User: The target is the putative peroxiredoxin Bcp from Desulfurella: MDVNDKVENVIGQSIGYVVNLNDFKGKKNIVLYFYPKDNTPGCTRQAMDFNAHLGAFEALDTVVIGVSIDSIDSHKKFIENYGLKFPLISDSDKQLVSSFDVVKADSKRGSAKRTTFLIDKNLTIRYIWRNVKVANHTQEVLNKIKELKL

The starting design is an 88-residue minibinder: QHIPTEEELRELMRLIRRRFRRAGVRSPEIRRFFRWLERQIERMGGDISFDDLIEVIEEEDEQPIDVGIRALDIIDEFERRMRRRRRQ

Computed backbone of the complex, before any changes:
Amino acid sequence: MDVNDKVENVIGQSIGYVVNLNDFKGKKNIVLYFYPKDNTPGCTRQAMDFNAHLGAFEALDTVVIGVSIDSIDSHKKFIENYGLKFPLISDSDKQLVSSFDVVKADSKRGSAKRTTFLIDKNLTIRYIWRNVKVANHTQEVLNKIKELKL
Amino acid sequence: QHIPTEEELRELMRLIRRRFRRAGVRSPEIRRFFRWLERQIERMGGDISFDDLIEVIEEEDEQPIDVGIRALDIIDEFERRMRRRRRQ
């Protein structure tokens, strides 16, 4: 998946429901971010930063969706522990990490590299942050949405 | 990325210890964190960048998560301070 690719028919299992990116077409931009593992300092910090800024994303007609290869049960605990108010997709079969080309090369688990895709209302990838540094990343994403006038 | 000098690394470690104590992190947790961190630094060998240090802490899953997050916040602020210091 590269900039200008369409992400049509991307479907992922969340807690008690299925996330289908097509449901946002014409309605919301999507911040689809991949992270290595629930309940680690980096991933927790990143999730909490996004969570704290959901109001700012909403003001930009944008939803945040997280993806990791962790189980549904792991995501449920992660959401409960930190009060996360956005969906987490369980990519336990690694289909999304493979199709988005974000598998961490040295990972025995097949965990995702920390990578963020900015997807517009036409389901087109407009920007990609690869090898994300968690510090200031949420603000970088917000600034990019504004810069691109999505 | 910038590689901290030995002096900068020592300054950072003292800062993290001080901030952990102020936040009420218990002494056994502080000792365990630094023992673990020193091992990671030894295993990496040589010139360790701020990015390398951050990455090893971000992926740690054997320590209390709040300890790891506090360390990451401190390192981010310290790195910004060092960048400002060098521009002067």
């Amino acid at each position: 998946m590269d900039v200008n690719d369409k992400v049509e028919n991307v479907i992922g299992q969340s807690i008690g429901y299925v996330v289908n990116l097509n449901d946002f077409k014409g309605k919301k931009n999507i911040v689809l971010y991949f992270y290595p593992k629930d309940n680690t300092p980096g991933c927790t910090r990143q999730a909490m930063d996004f969570n704290a800024h959901l109001g700012a994303f909403e003001a930009l007609d944008t939803v945040v969706i997280g993806v990791s290869i962790d189980s549904i049960d792991s995501h449920k605990k992660f959401i409960e522990n930190y009060g996360l108010k956005f969906p987490l997709i369980s990519d336990s079969d690694k289909q999304l990490v493979s199709s988005f080309d974000v598998v961490k090369a040295d990972s025995k688990r097949g965990s995702a590299k920390r990578t963020t895709f900015l997807i517009d209302k036409n389901l087109t990838i407009r920007y990609i942050w690869r090898n994300v540094k968690v510090a200031n990343h949420t603000q970088e994403v917000l600034n990019k949405i504004k810069e691109l006038k999505l | 990325q910038h590689i901290p000098t030995e002096e900068e690394l020592r300054e950072l470690m003292r800062l993290i210890r001080r901030r952990f104590r102020r936040a009420g992190v218990r002494s056994p947790e502080i000792r365990r964190f630094f023992r673990w961190l020193e091992r990671q630094i030894e295993r990496m060998g040589g010139d360790i960048s701020f990015d390398d240090l951050i990455e090893v802490i971000e992926e740690e899953d054997e320590q209390p998560i709040d300890v790891g997050i506090r360390a990451l916040d401190i390192i981010d602020e310290f790195e910004r301070r060092m960048r400002r210091r060098r521009r002067q």

Where do they meet?

Expert: Binder helices 3 and 4 and their connecting loop cover the target's N39 to R45 stretch. Binder I65, I69 and L72 supply nonpolar contacts, while acidic residues pair with target K37, R45, K104, R114 and K133. All structures and binding effects here are computed, not measured.

User: In the binder, loop residue D61 forms a salt bridge with target K37, and I65 in helix 4 rests on target N39 and T44. How does a mutant with D61E and I65V rank against the start?

Expert: It is predicted to bind more strongly and becomes the current lead. E61 lies against K37, and V65 meets target T40 and T44. The smaller valine may fit better, but either substitution could be responsible.

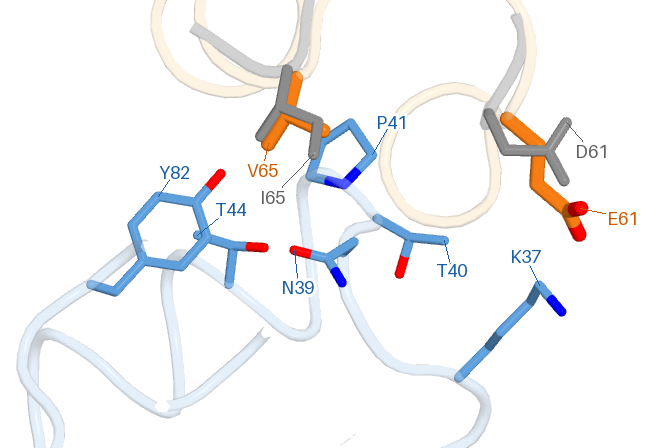
D61E and I65V near target K37, N39, T40 and T44, with old side chains gray, new ones orange and target residues blue. These views use one predicted model apiece and draw its polar contacts as dashes; the discussion ignores those that don't recur across predictions.

User: I57 in helix 3 only grazes target P41. Should I57Q go into affinity maturation?

Expert: No, predicted binding is far worse, with no reliable placement of the binder. So faint a contact hardly explains that; perhaps isoleucine supports the binder's own fold.

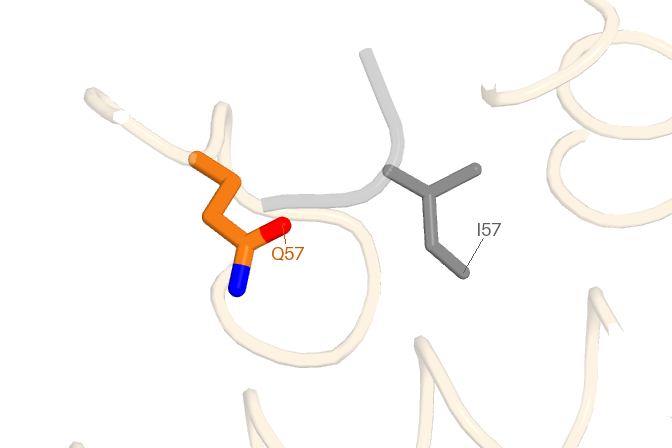
I57Q laid onto the current lead's pose, with no target residue close enough to draw.

User: In helix 4, L72 touches target P41 and R45, and D73 pairs with R45. Do L72Y and D73Q do anything to binding?

Expert: Yes, they sharply weaken it in the prediction, and the pose becomes uncertain. Tyrosine may crowd P41, while glutamine lacks the charge to pair with arginine.

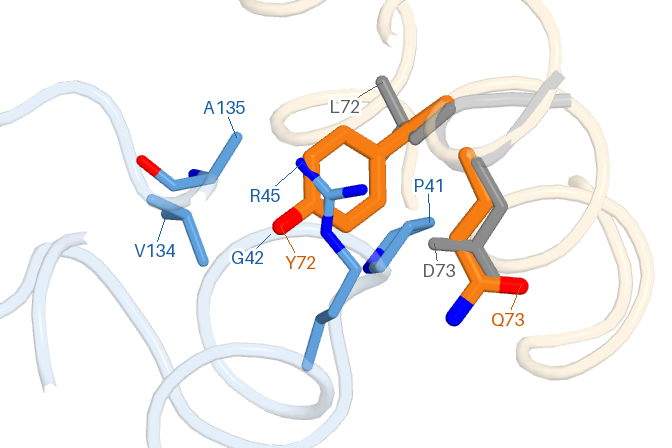
L72Y and D73Q laid onto the current lead's pose, near target P41, G42 and R45.

User: E59 in helix 3 pairs with target K104, and E61 touches target K37. What is your verdict on E59D with E61T?

Expert: Neutral; predicted binding is about level, so the current lead stays. D59 keeps the salt bridge and T61 still touches K37, which suggests shorter side chains can serve here.

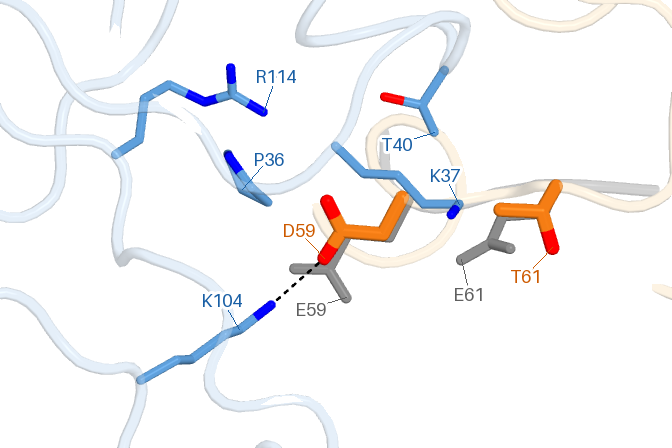
E59D and E61T near target K37, T40 and K104.

User: E61Q and L72M alter the contacts with target K37 and with target P41 and R45, respectively. Which binds more strongly, this mutant or the current lead?

Expert: The current lead, by a wide predicted margin. Q61 still touches K37, and M72 keeps leucine's partners while adding target G42. The contacts don't explain the drop, and neither substitution can be singled out.

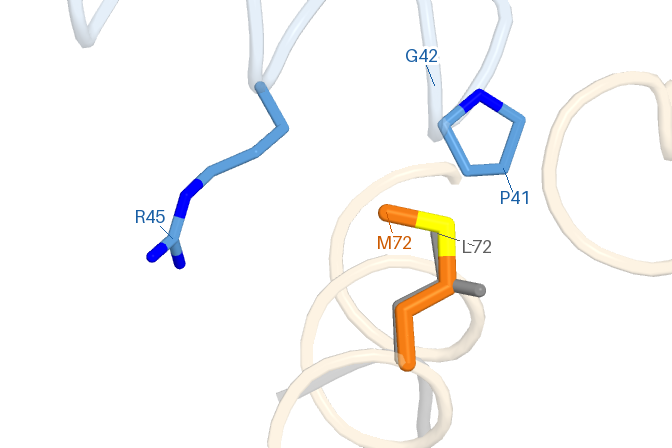
L72M near target P41, G42 and R45.

User: I69 in helix 4 sits against target P41, T44 and R45. Would you take I69V forward together with E61T, at the K37 contact?

Expert: No, the pair is expected to undermine binding. V69 reaches only P41, and T61 just brushes target K37 and T40. Binder E58 also loses its salt bridge with target R114, and V65 leaves T40. Valine may be too short here.

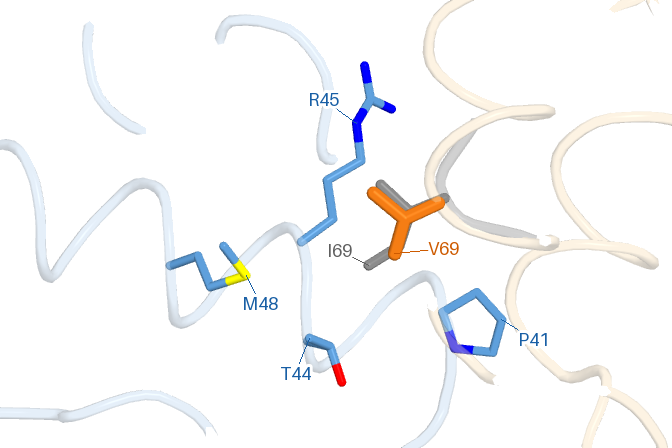
I69V near target P41, T44 and R45.

User: Does E61T alone, beside target K37, have any effect?

Expert: Not really; it is predicted to be neutral and is not adopted. T61 maintains the contact, though binder D51 stops resting on target K133 and V65 leaves target T40. That points toward I69V as the previous mutant's problem.

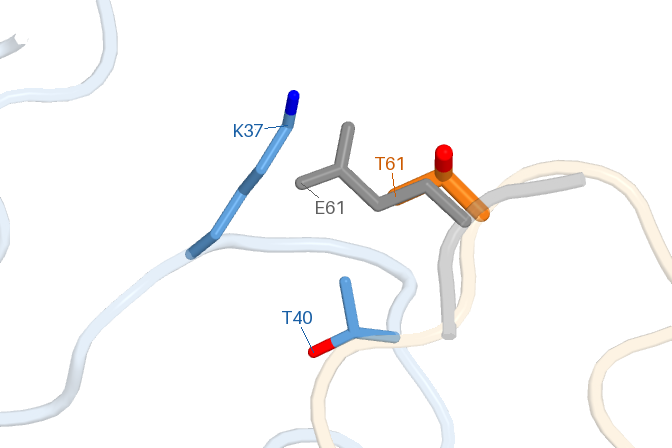
E61T beside target K37 and T40.

User: D76 in helix 4 forms a salt bridge with target R45. How do you judge D76W?

Expert: Favourably; modelled binding rises, and this becomes the current lead. W76 lies against target R45, V134 and A135. Its broad ring probably buries nonpolar surface that aspartate cannot, while D73 still pairs with R45. The gain comes despite L72 leaving R45 and D51 no longer resting on target K133.

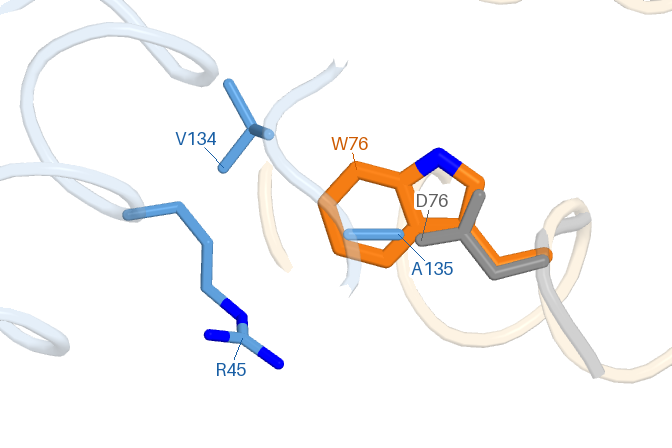
D76W beside target R45, V134 and A135.

User: L72 now touches only target P41, with D73 still paired to target R45. Rank L72Q plus D73Y against the current lead.

Expert: The current lead is predicted to be far stronger, and the mutant finds no dependable pose. A polar group beside the proline, the missing charge beside the arginine, or both could be to blame.

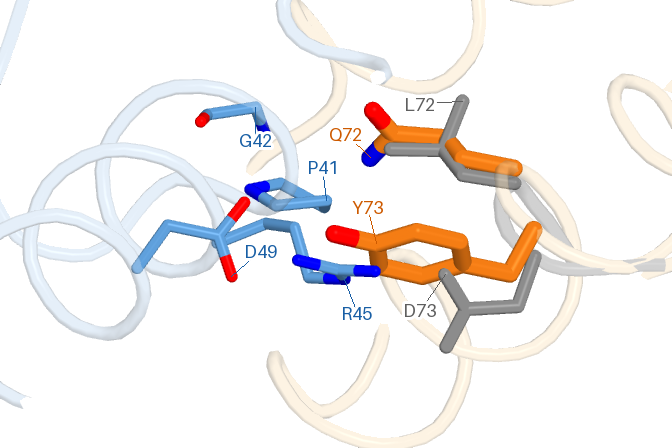
L72Q and D73Y laid onto the current lead's pose, near target P41, R45 and D49.

User: E59 pairs with target K104. In the current lead, E61 pairs with target K37 and also touches T40. Do E59S and E61R belong in the next round?

Expert: No, computed binding falls steeply. S59 loses the salt bridge and only skims T40. R61 keeps both contacts but brings positive charge close to K37, and V65 leaves target N39. Lost attraction and added repulsion plausibly both contribute.

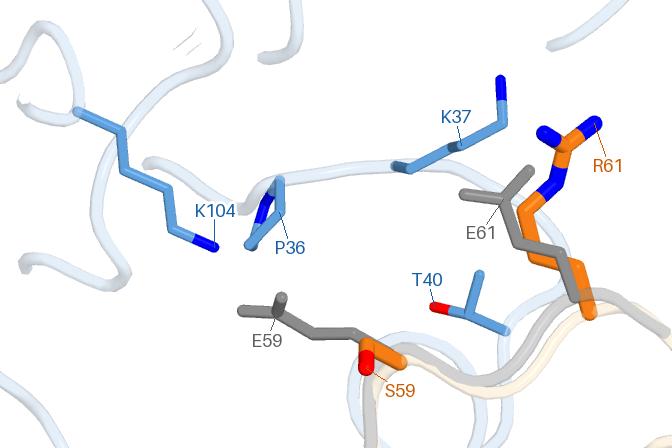
E59S and E61R near target K37, T40 and K104.

User: V65 rests on target N39 and T44, and L72 on target P41. Do V65Y and L72N change binding?

Expert: Yes, it is predicted to be much weaker, with no trustworthy pose. Tyrosine may be too bulky for valine's space, and asparagine is a polar substitute for leucine against a proline ring.

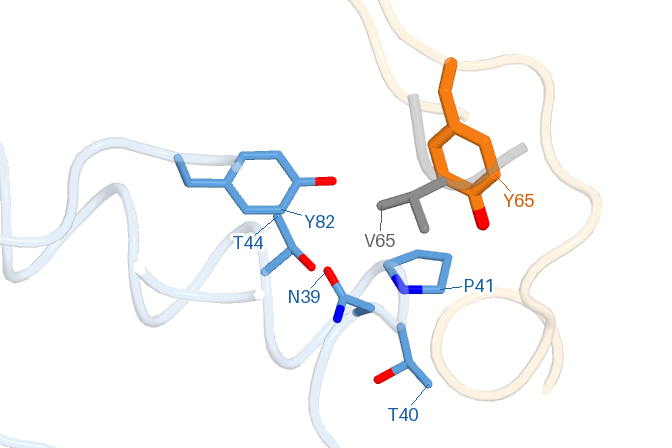
V65Y laid onto the current lead's pose, near target N39, T40, T44 and Y82.

User: E61 and D73 form salt bridges with target K37 and R45, respectively. What is the verdict on E61L with D73E?

Expert: Strongly unfavourable in the prediction. L61 only brushes target N39, T40 and P41, E73 makes no lasting contact, and V65 leaves N39. Both salt bridges disappear. Since glutamate keeps the charge, side-chain length may matter at 73, though its effect is not isolated.

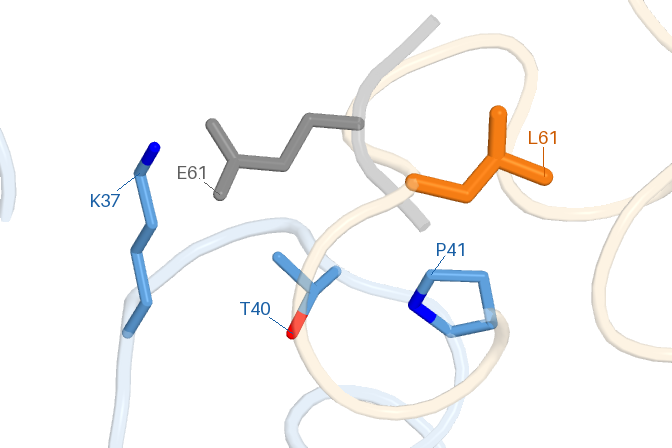
E61L near target K37, T40 and P41.

User: I69 still contacts target P41, T44 and R45. How does I69V alone compare with the current lead?

Expert: The current lead is predicted to bind more strongly. V69 keeps P41 and T44 but misses R45, and binder E58 again loses its pairing with target R114. Isoleucine's extra carbon seems to help fill this spot.

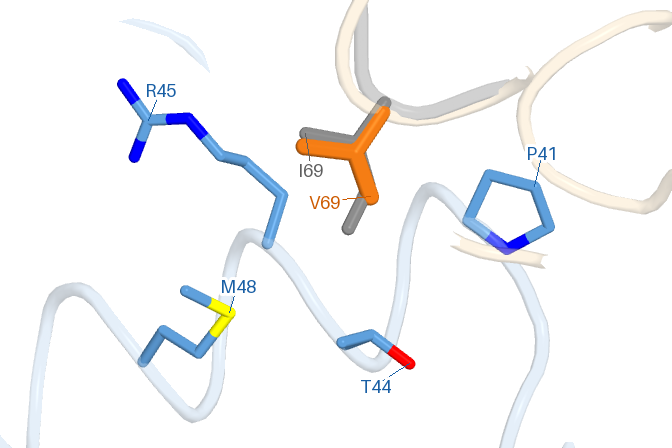
I69V near target P41, T44, R45 and M48.

User: In helix 3, D51 pairs with target K133. E58 pairs with target R114 and sits against target G42, with a hydrogen bond between their backbones. Should D51W and E58N go forward?

Expert: No, predicted binding is far poorer and the pose is unresolved. Removing both acids from a basic surface may be costly, as may tryptophan's bulk.

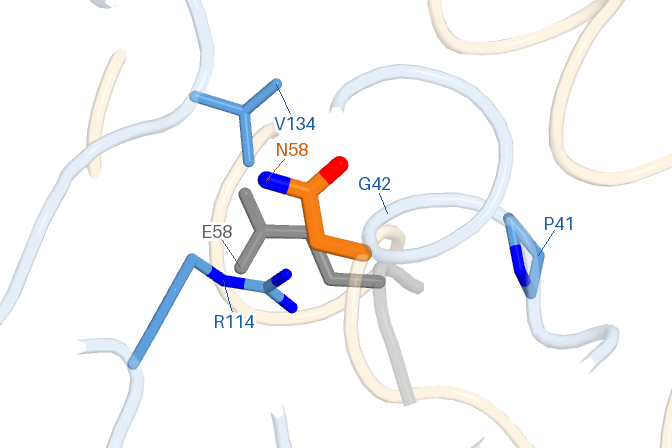
E58N near target P41, G42 and R114.

User: Does anything happen with E58L, at those G42 and R114 contacts, plus V65I, beside target N39 and T44?

Expert: Yes, modelled binding weakens. L58 keeps the G42 contact and backbone hydrogen bond but cannot form a salt bridge, and D51 loses its pairing with target K133. I65 touches the same residues as valine. Lost charge pairing is a possible cause, but the returning isoleucine could also contribute.

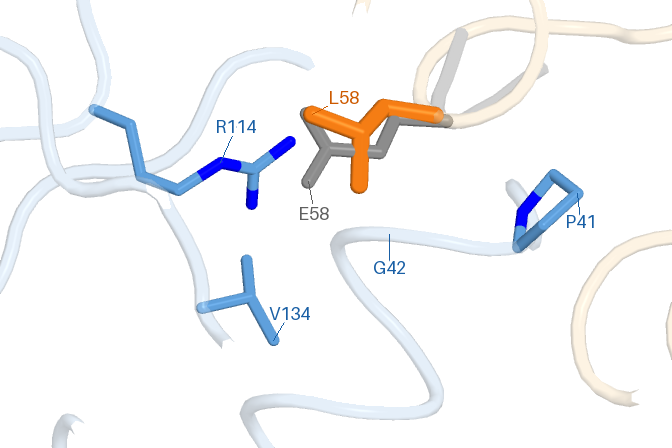
E58L near target P41, G42 and R114.

User: I54 in helix 3 has no consistent target contact, and loop residue E60 only grazes target T40 and P41. What do you make of I54S with E60D?

Expert: Favourable; predicted binding goes up, making this the current lead. S54 still has no consistent partner, and D60 makes the same faint contacts. Elsewhere, D51 settles against target K133 again, while E58 loses its salt bridge with target R114. These contacts don't account for the gain, and neither substitution can claim it alone.

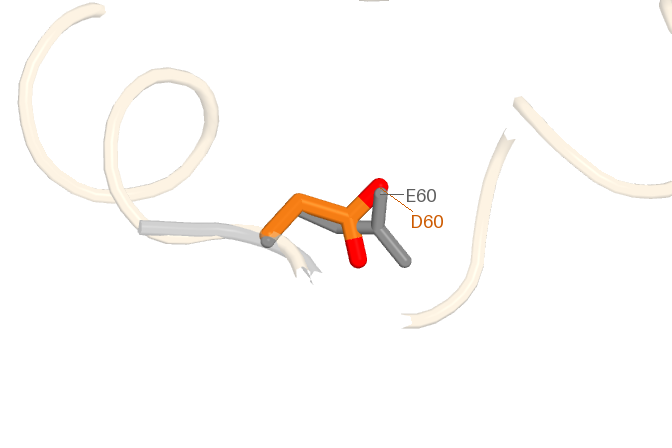
E60D, with no target residue close enough to draw.

User: Which design is best overall?

Expert: That last mutant, carrying I54S, E60D, D61E, I65V and D76W. It is predicted to bind far better than the start, with a confidently modelled interface.

Its sequence is: QHIPTEEELRELMRLIRRRFRRAGVRSPEIRRFFRWLERQIERMGGDISFDDLSEVIEEDEEQPVDVGIRALDIIWEFERRMRRRRRQ

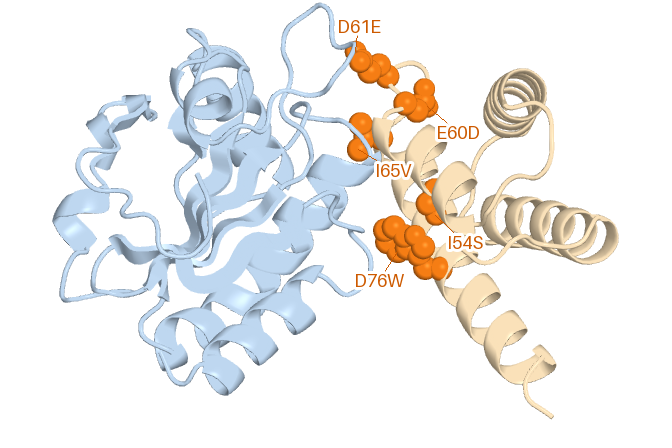
The final complex, with the target pale blue, the binder pale orange and side chains that differ from the start as orange spheres.

User: So what does this target want from a binder?

Expert: The predictions favour a nonpolar helix face over target N39 to R45, bordered by acids. On the binder, that means valine at 65, isoleucine rather than valine at 69, and leucine at 72 against target P41. Tryptophan at 76, reaching target R45, V134 and A135, is the only gain traced to a single substitution.

Around that face, they favour binder D51 at target K133, E59 at K104, E61 at K37 and D73 at R45, although D59 and T61 appear tolerated. Binder E58 holds target G42 through its backbone, and its R114 salt bridge seems dispensable, since the best design lacks it.

The predictions argue against glutamine at 57, and against combinations that put tyrosine at 65, positive charge near target K37, or replacements at 58, 72 or 73. Those latter warnings come from paired substitutions, so the blame on any one position remains uncertain.